The target is UPF0248 protein Metus_1115 from Candidatus Verstraetearchaeota.

Target sequence: MTTIREMLNKIKWSGEGGLGGYGIVIIHRGAPGNRRVIRGEDVKDIAPRALICSEGGEEVVIPYHRVVALIRDGRVIWDRRIKE

Starting nanobody, numbered sequentially along its chain: QVQLQESGGGLVQAGGSLRLSCTTSGFTKFIVIGSWFRQAPGEEREFVGAIRWGNGRTDYADSVKGRFTISRDNAKNTFYLQMNSLKTEDTAVYYCAATWLWDGPTDRPELMNYWGQGTQVTVSS

A model of the two together, with the target as the first chain:
Amino acid sequence: MTTIREMLNKIKWSGEGGLGGYGIVIIHRGAPGNRRVIRGEDVKDIAPRALICSEGGEEVVIPYHRVVALIRDGRVIWDRRIKE
Amino acid sequence: QVQLQESGGGLVQAGGSLRLSCTTSGFTKFIVIGSWFRQAPGEEREFVGAIRWGNGRTDYADSVKGRFTISRDNAKNTFYLQMNSLKTEDTAVYYCAATWLWDGPTDRPELMNYWGQGTQVTVSS
Repeated sequence: MTTIREMLNKIKWSGEGGLGGYGIVIIHRGAPGNRRVIRGEDVKDIAPRALICSEGGEEVVIPYHRVVALIRDGRVIWDRRIKE
Repeated sequence: QVQLQESGGGLVQAGGSLRLSCTTSGFTKFIVIGSWFRQAPGEEREFVGAIRWGNGRTDYADSVKGRFTISRDNAKNTFYLQMNSLKTEDTAVYYCAATWLWDGPTDRPELMNYWGQGTQVTVSS
């Protein structure tokens, strides 16, 4: 599994609890390390070009190129920069 | 969200020991690094040490190496600072902190995403 979209889809549709418990790290200028984390529970849809999320009742659209890592249980399980 | 709460601070004589606890709650599965910092009056917040969630590796400031040990209890969502051979210069407010920023230095307060409220440690001579 090499793309973040493919990985997220596999987790969502094959795993217990879907994306729950996962942290999706995105670029966010001004935050510590210029990144912030989206809860997997807040992802509403894994669309062809972007994640559709709901945060505080607001729809947030995150293009996949802004996703830099996926975290579960204190471990980085995918990292765009390292690629493996 | 994530909340951190320190406990275990207090007054101790030089040469003594204390164990601080940092209990994490909320969305804790994203945390990859837990850290301890301290601040004496009129000084900047100083790195004490850190532990990585994934493999348990630890780092310490030179001033505390060999005297302080950080550990973590996965089952209790808690990590600890065991302080031995305490000196009066260890007197400070101790803060626990945590971050999901896996790829930066562990000793930078500005890279920590979450902070506790602090607990006073006073070492008397």

All structures and outcomes here are computed predictions, and none has been checked by experiment.

What happens when K29E and V32A are made together in the nanobody's CDR1?

Result: The candidate scores below the starting design, which remains the reference. Originally, K29 sits near the like-charged target R72 and forms backbone hydrogen bonds with target D73 and G74, while V32 rests against target I71 and G74. The mutant cannot be placed reliably. Alanine may give up useful packing, but neither mutation can be blamed alone.

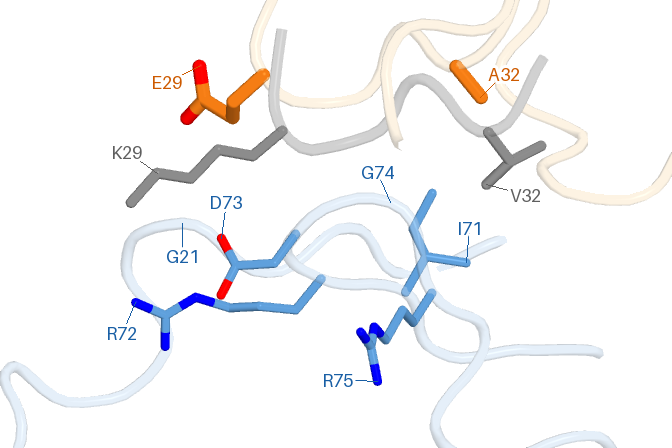
K29E and V32A near target I71, R72, D73 and G74, with old side chains gray, new ones orange and target residues blue. Dashes in these pictures mark polar contacts in a single prediction; only those that persist from model to model count as bonds in the text.

How does the CDR1 pair F27M and K29N compare?

Result: It scores about level with the reference and is not kept. M27 lies against target R39 and E41, as phenylalanine does. N29 removes the positive charge near target R72, keeps the backbone bonds and adds a hydrogen bond to the backbone of target G21, yet the pair brings no net gain.

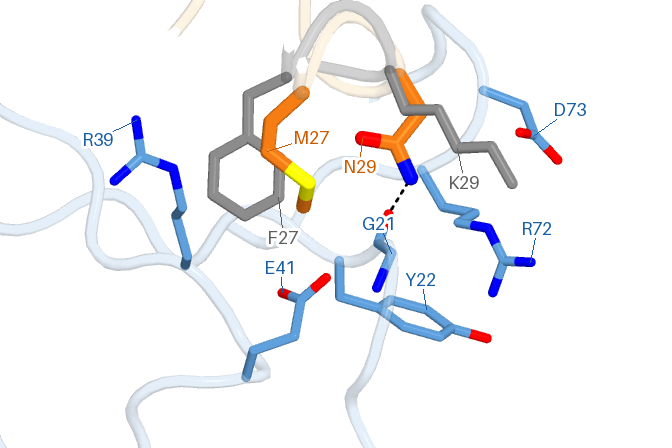
F27M and K29N beside target G21, R39, E41 and R72.

What does V32P do in CDR1?

Result: It is predicted to weaken binding greatly. Valine's packing against target I71 and G74 gives way to an uncertain binding arrangement. Proline restricts the backbone and lacks an amide hydrogen, so it may distort the loop.

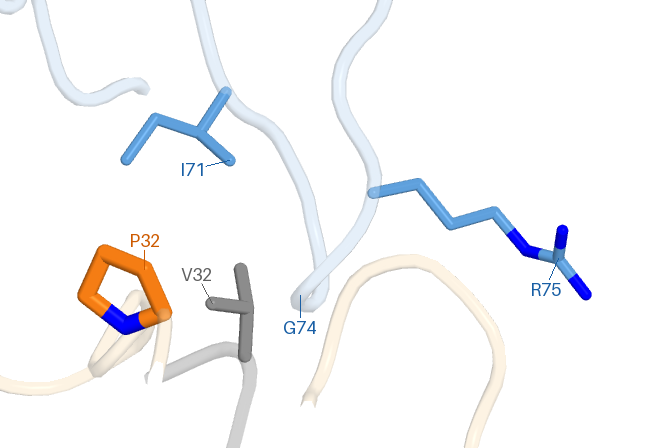
V32P with target I71, G74 and R75.

What if F30H in CDR1 is combined with W53Y in CDR2?

Result: This candidate comes out behind in the prediction. In the reference, F30 nestles among target Y22, G23, V37 and R39, and W53 covers target G74. No dependable complex emerges for the mutant. The more polar histidine may suit F30's patch poorly, though its effect cannot be separated from that of W53Y.

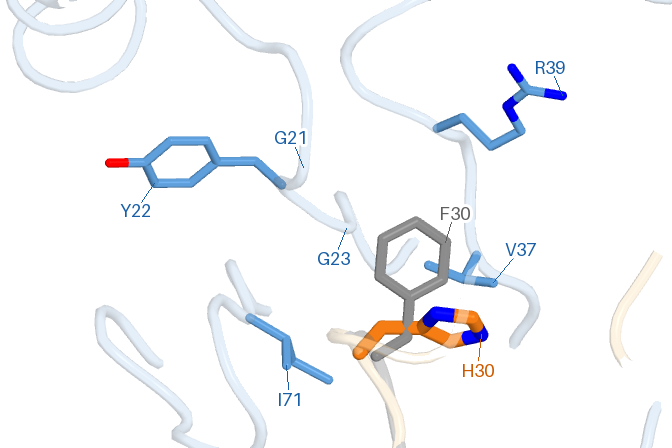
F30H, overlaid on the reference pose, near target Y22, G23, V37 and R39.

How does D103Q in CDR3 fare?

Result: It scores far below the reference. D103 forms a salt bridge with target R35, which neutral glutamine cannot reproduce. The mutant's position on the target is unresolved, so the lost charge pairing is a likely but inferred cause.

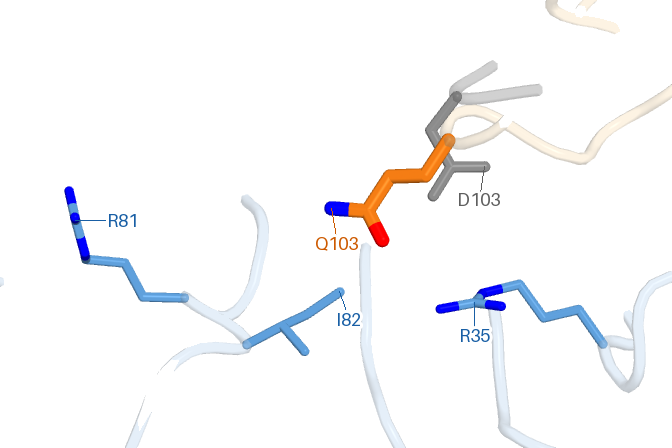
D103Q with target R35, R81 and I82.

What is the effect of F27E in CDR1?

Result: The candidate is predicted to bind more weakly. F27 leans on target R39 and E41, whereas the glutamate version has no trustworthy placement. An acid here could attract R39 or repel E41, and the contacts do not settle which matters.

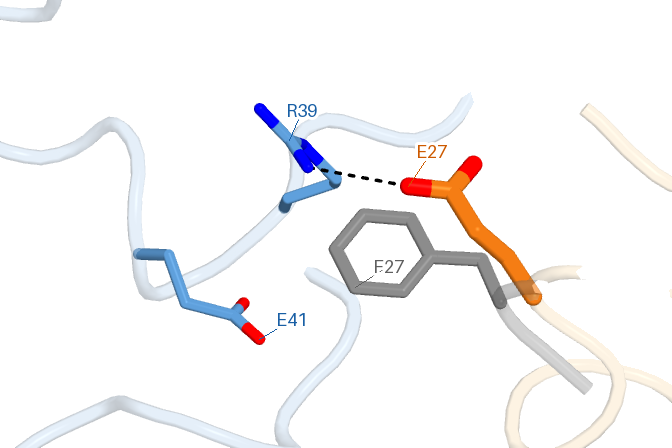
F27E beside target R39 and E41.

Does K29Q in CDR1 change the prediction?

Result: The score is essentially unchanged, and the reference stays. Q29 keeps the backbone bonds to target D73 and G74 and removes the charge near target R72, while binder G54 loses its backbone hydrogen bond to target R75. Neutralizing this position seems insufficient by itself.

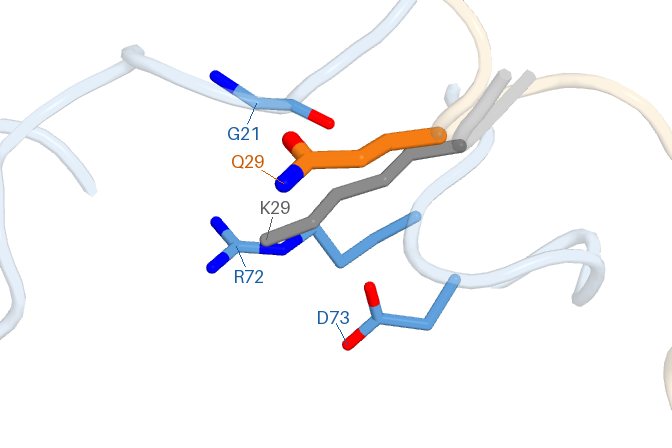
K29Q near target G21, R72 and D73.

What comes of pairing W53V in CDR2 with W100F in CDR3?

Result: The pair is predicted to strengthen binding greatly, and both mutations enter the new reference. V53 still touches target G74, and F100 meets the same target residues as the tryptophan: V25, R35, R36 and V37. Smaller hydrophobic side chains may fit these surfaces more comfortably, but the unchanged contacts neither explain the gain nor show which mutation supplies it.

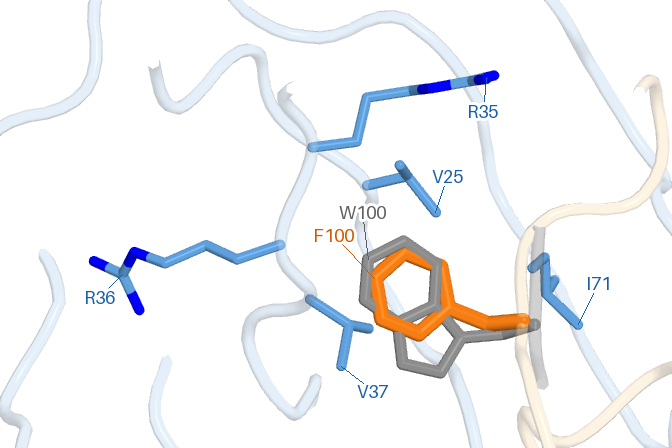
W100F against target V25, R35, R36 and V37.

With that pair in place, what does F100I do?

Result: The candidate is far inferior by the score. Where F100 spans target V25, R35, R36 and V37, isoleucine reaches only R36. A flat ring probably covers the valines and the nonpolar stems of the arginines in a way a branched chain cannot.

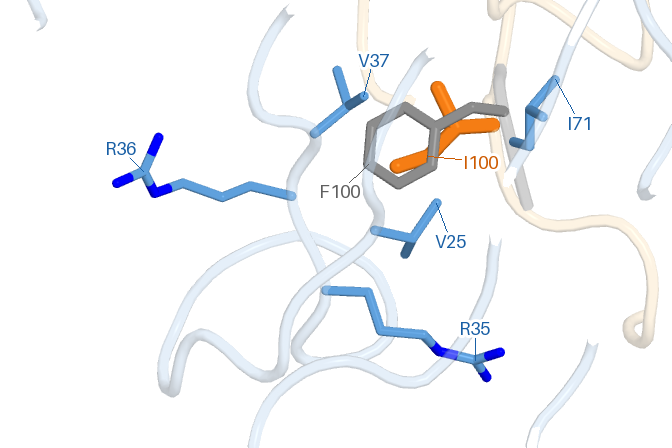
F100I with target V25, R35, R36 and V37.

How do F27D in CDR1 and G104I in CDR3 perform together?

Result: They come out ahead in the prediction and are both carried into the reference. D27 stays against target R39 but no longer touches E41. I104 grazes target R35, where glycine has no consistent contact. Aspartate is a natural partner for arginine, but glutamate at position 27 scores below its own reference, so charge alone is no explanation. Side-chain length, the changed background or I104 could matter.

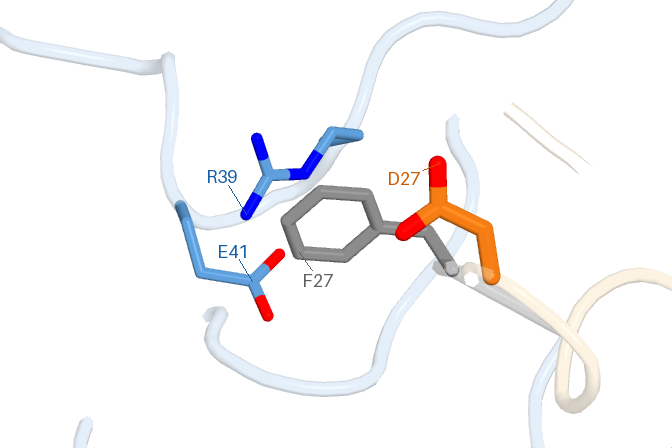
F27D next to target R39 and E41.

What about E110V with N113Y, both in CDR3?

Result: This candidate falls far behind the reference in the prediction. E110 and N113 only brush target P32, and the mutant yields no reliable bound structure. Such light contacts do not account for the drop; one or both residues may help shape the loop.

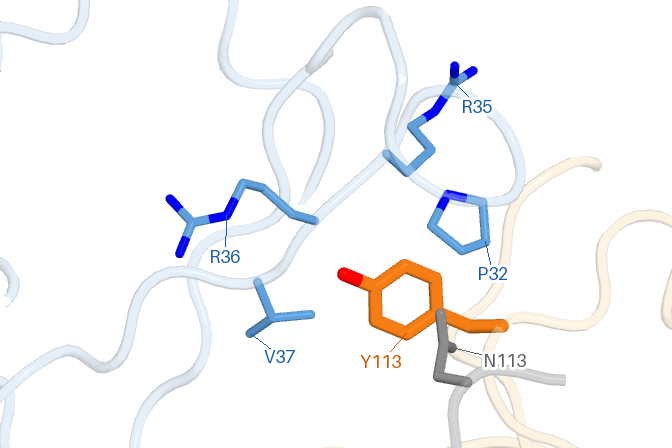
N113Y near target P32, R35, R36 and V37.

What does K29N do in CDR1 when made on its own?

Result: The candidate is predicted to bind more tightly and becomes the reference. Before the mutation, K29 lies near target R72 and, in this background, forms a salt bridge with target D73. N29 hydrogen-bonds to the backbone of target G21, rests on D73 and keeps the backbone bond to G74. The salt bridge and backbone bond to D73 disappear, as does binder F30's contact with target Y22.

The G21 bond, which glutamine does not make, may explain the gain. Since K29N scores level when paired with F27M in the starting design, its benefit appears to depend on context.

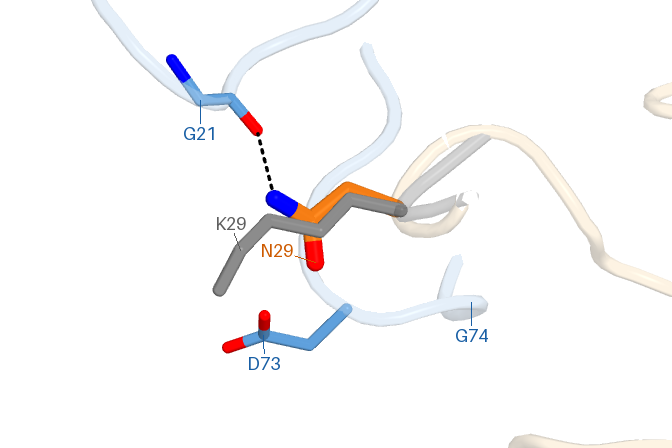
K29N with target G21, D73 and G74.

How does L101Y in CDR3 affect the design?

Result: Predicted binding is much weaker. L101 lies along target R35, and with tyrosine the nanobody has no well-defined place on the target. The larger, stiffer side chain may not fit here.

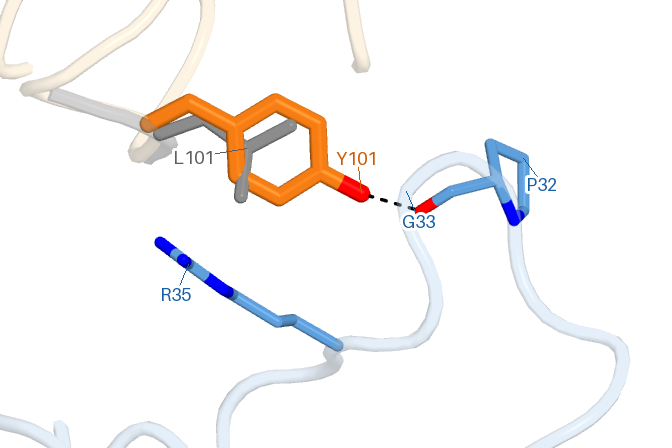
L101Y beside target P32, G33 and R35.

What if G54Q in CDR2 accompanies L101E in CDR3?

Result: The pair scores far below the reference. Q54 touches target R75 in place of glycine's backbone hydrogen bond, and E101 contacts target R35, as leucine does, without forming a salt bridge. Binder V32 gains contact with target V76, but binder W102 loses target V25 and A69, and binder D103 loses its bridge to R35. Either mutation could be unsettling CDR3.

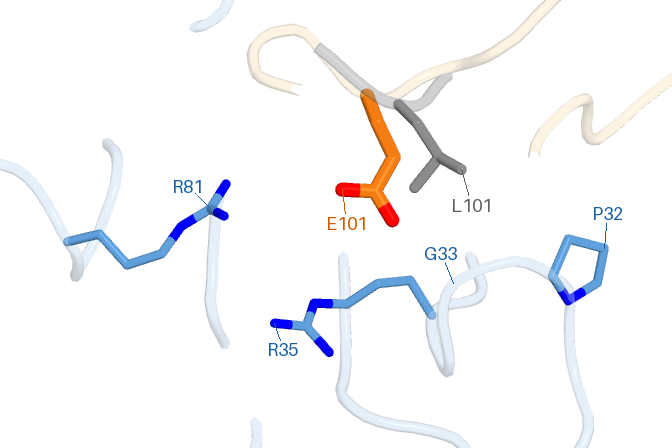
L101E near target P32, G33, R35 and R81.

Where does W102Y in CDR3 rank?

Result: It is inferior by the score. W102 covers target V25, A69 and V76. Tyrosine keeps A69 and V76 and adds packing and a hydrogen bond with target D79, but loses V25. Broad hydrophobic coverage seems worth more here than the polar bond.

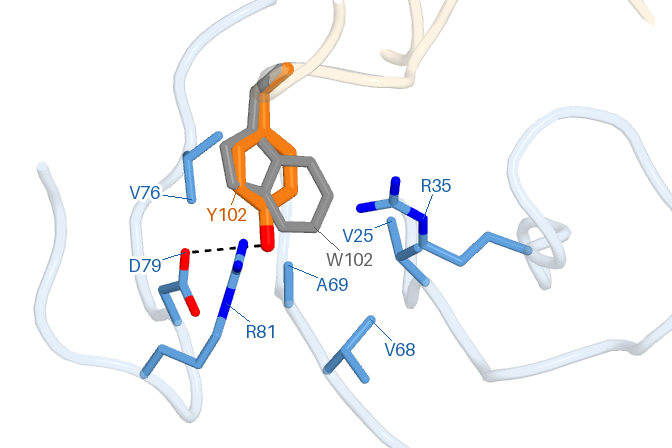
W102Y among target V25, A69, V76 and D79.

What follows from F100V in CDR3?

Result: The candidate is predicted to bind far more weakly. Of phenylalanine's target partners V25, R35, R36 and V37, valine retains only V37. Binder N29 trades its bond to target G21 for a backbone bond to D73, binder F30 regains target Y22, and binder G54 loses its bond to target R75. As with isoleucine, the side chain appears too small for the patch.

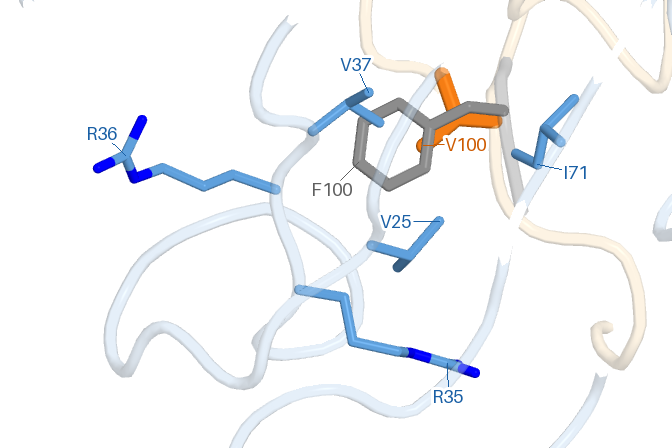
F100V with target V25, R35, R36 and V37.

Which design ranks highest overall?

The nanobody carrying F27D, K29N, W53V, W100F and G104I scores far above the start and has a confidently predicted interface.

Its sequence: QVQLQESGGGLVQAGGSLRLSCTTSGDTNFIVIGSWFRQAPGEEREFVGAIRVGNGRTDYADSVKGRFTISRDNAKNTFYLQMNSLKTEDTAVYYCAATFLWDIPTDRPELMNYWGQGTQVTVSS

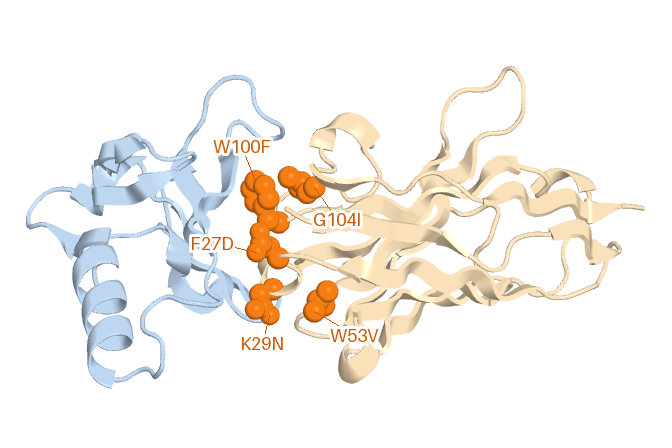
The whole final complex, with the target pale blue, the binder pale orange and side chains that differ from the start as orange spheres.

What does this target want from a binder?

The predictions favor hydrophobic coverage of the target's strands, with acidic partners for its R35 and R39. In CDR3, that means phenylalanine at 100 across target V25 and R35 to V37, and tryptophan at 102 over target V25, A69 and V76. Leucine at 101 lies along target R35, while aspartate at 103 pairs with its charge.

In CDR1, they favor phenylalanine at 30 against target G23, V37 and R39, valine at 32 against target I71, and asparagine at 29 bonded to the target backbone. In CDR2, valine at 53 meets target G74, and glycine at 54 bonds to target R75. Binder D27 forms a salt bridge with target R39 in the final model, although its separate contribution, like those of binder V53 and I104, is unknown.

The predictions disfavor branched aliphatic residues at binder position 100, tyrosine at 101 or 102, neutral glutamine at 103, proline at 32 and glutamate at 27. They also argue against combining E110V with N113Y, even though those positions hardly meet the target.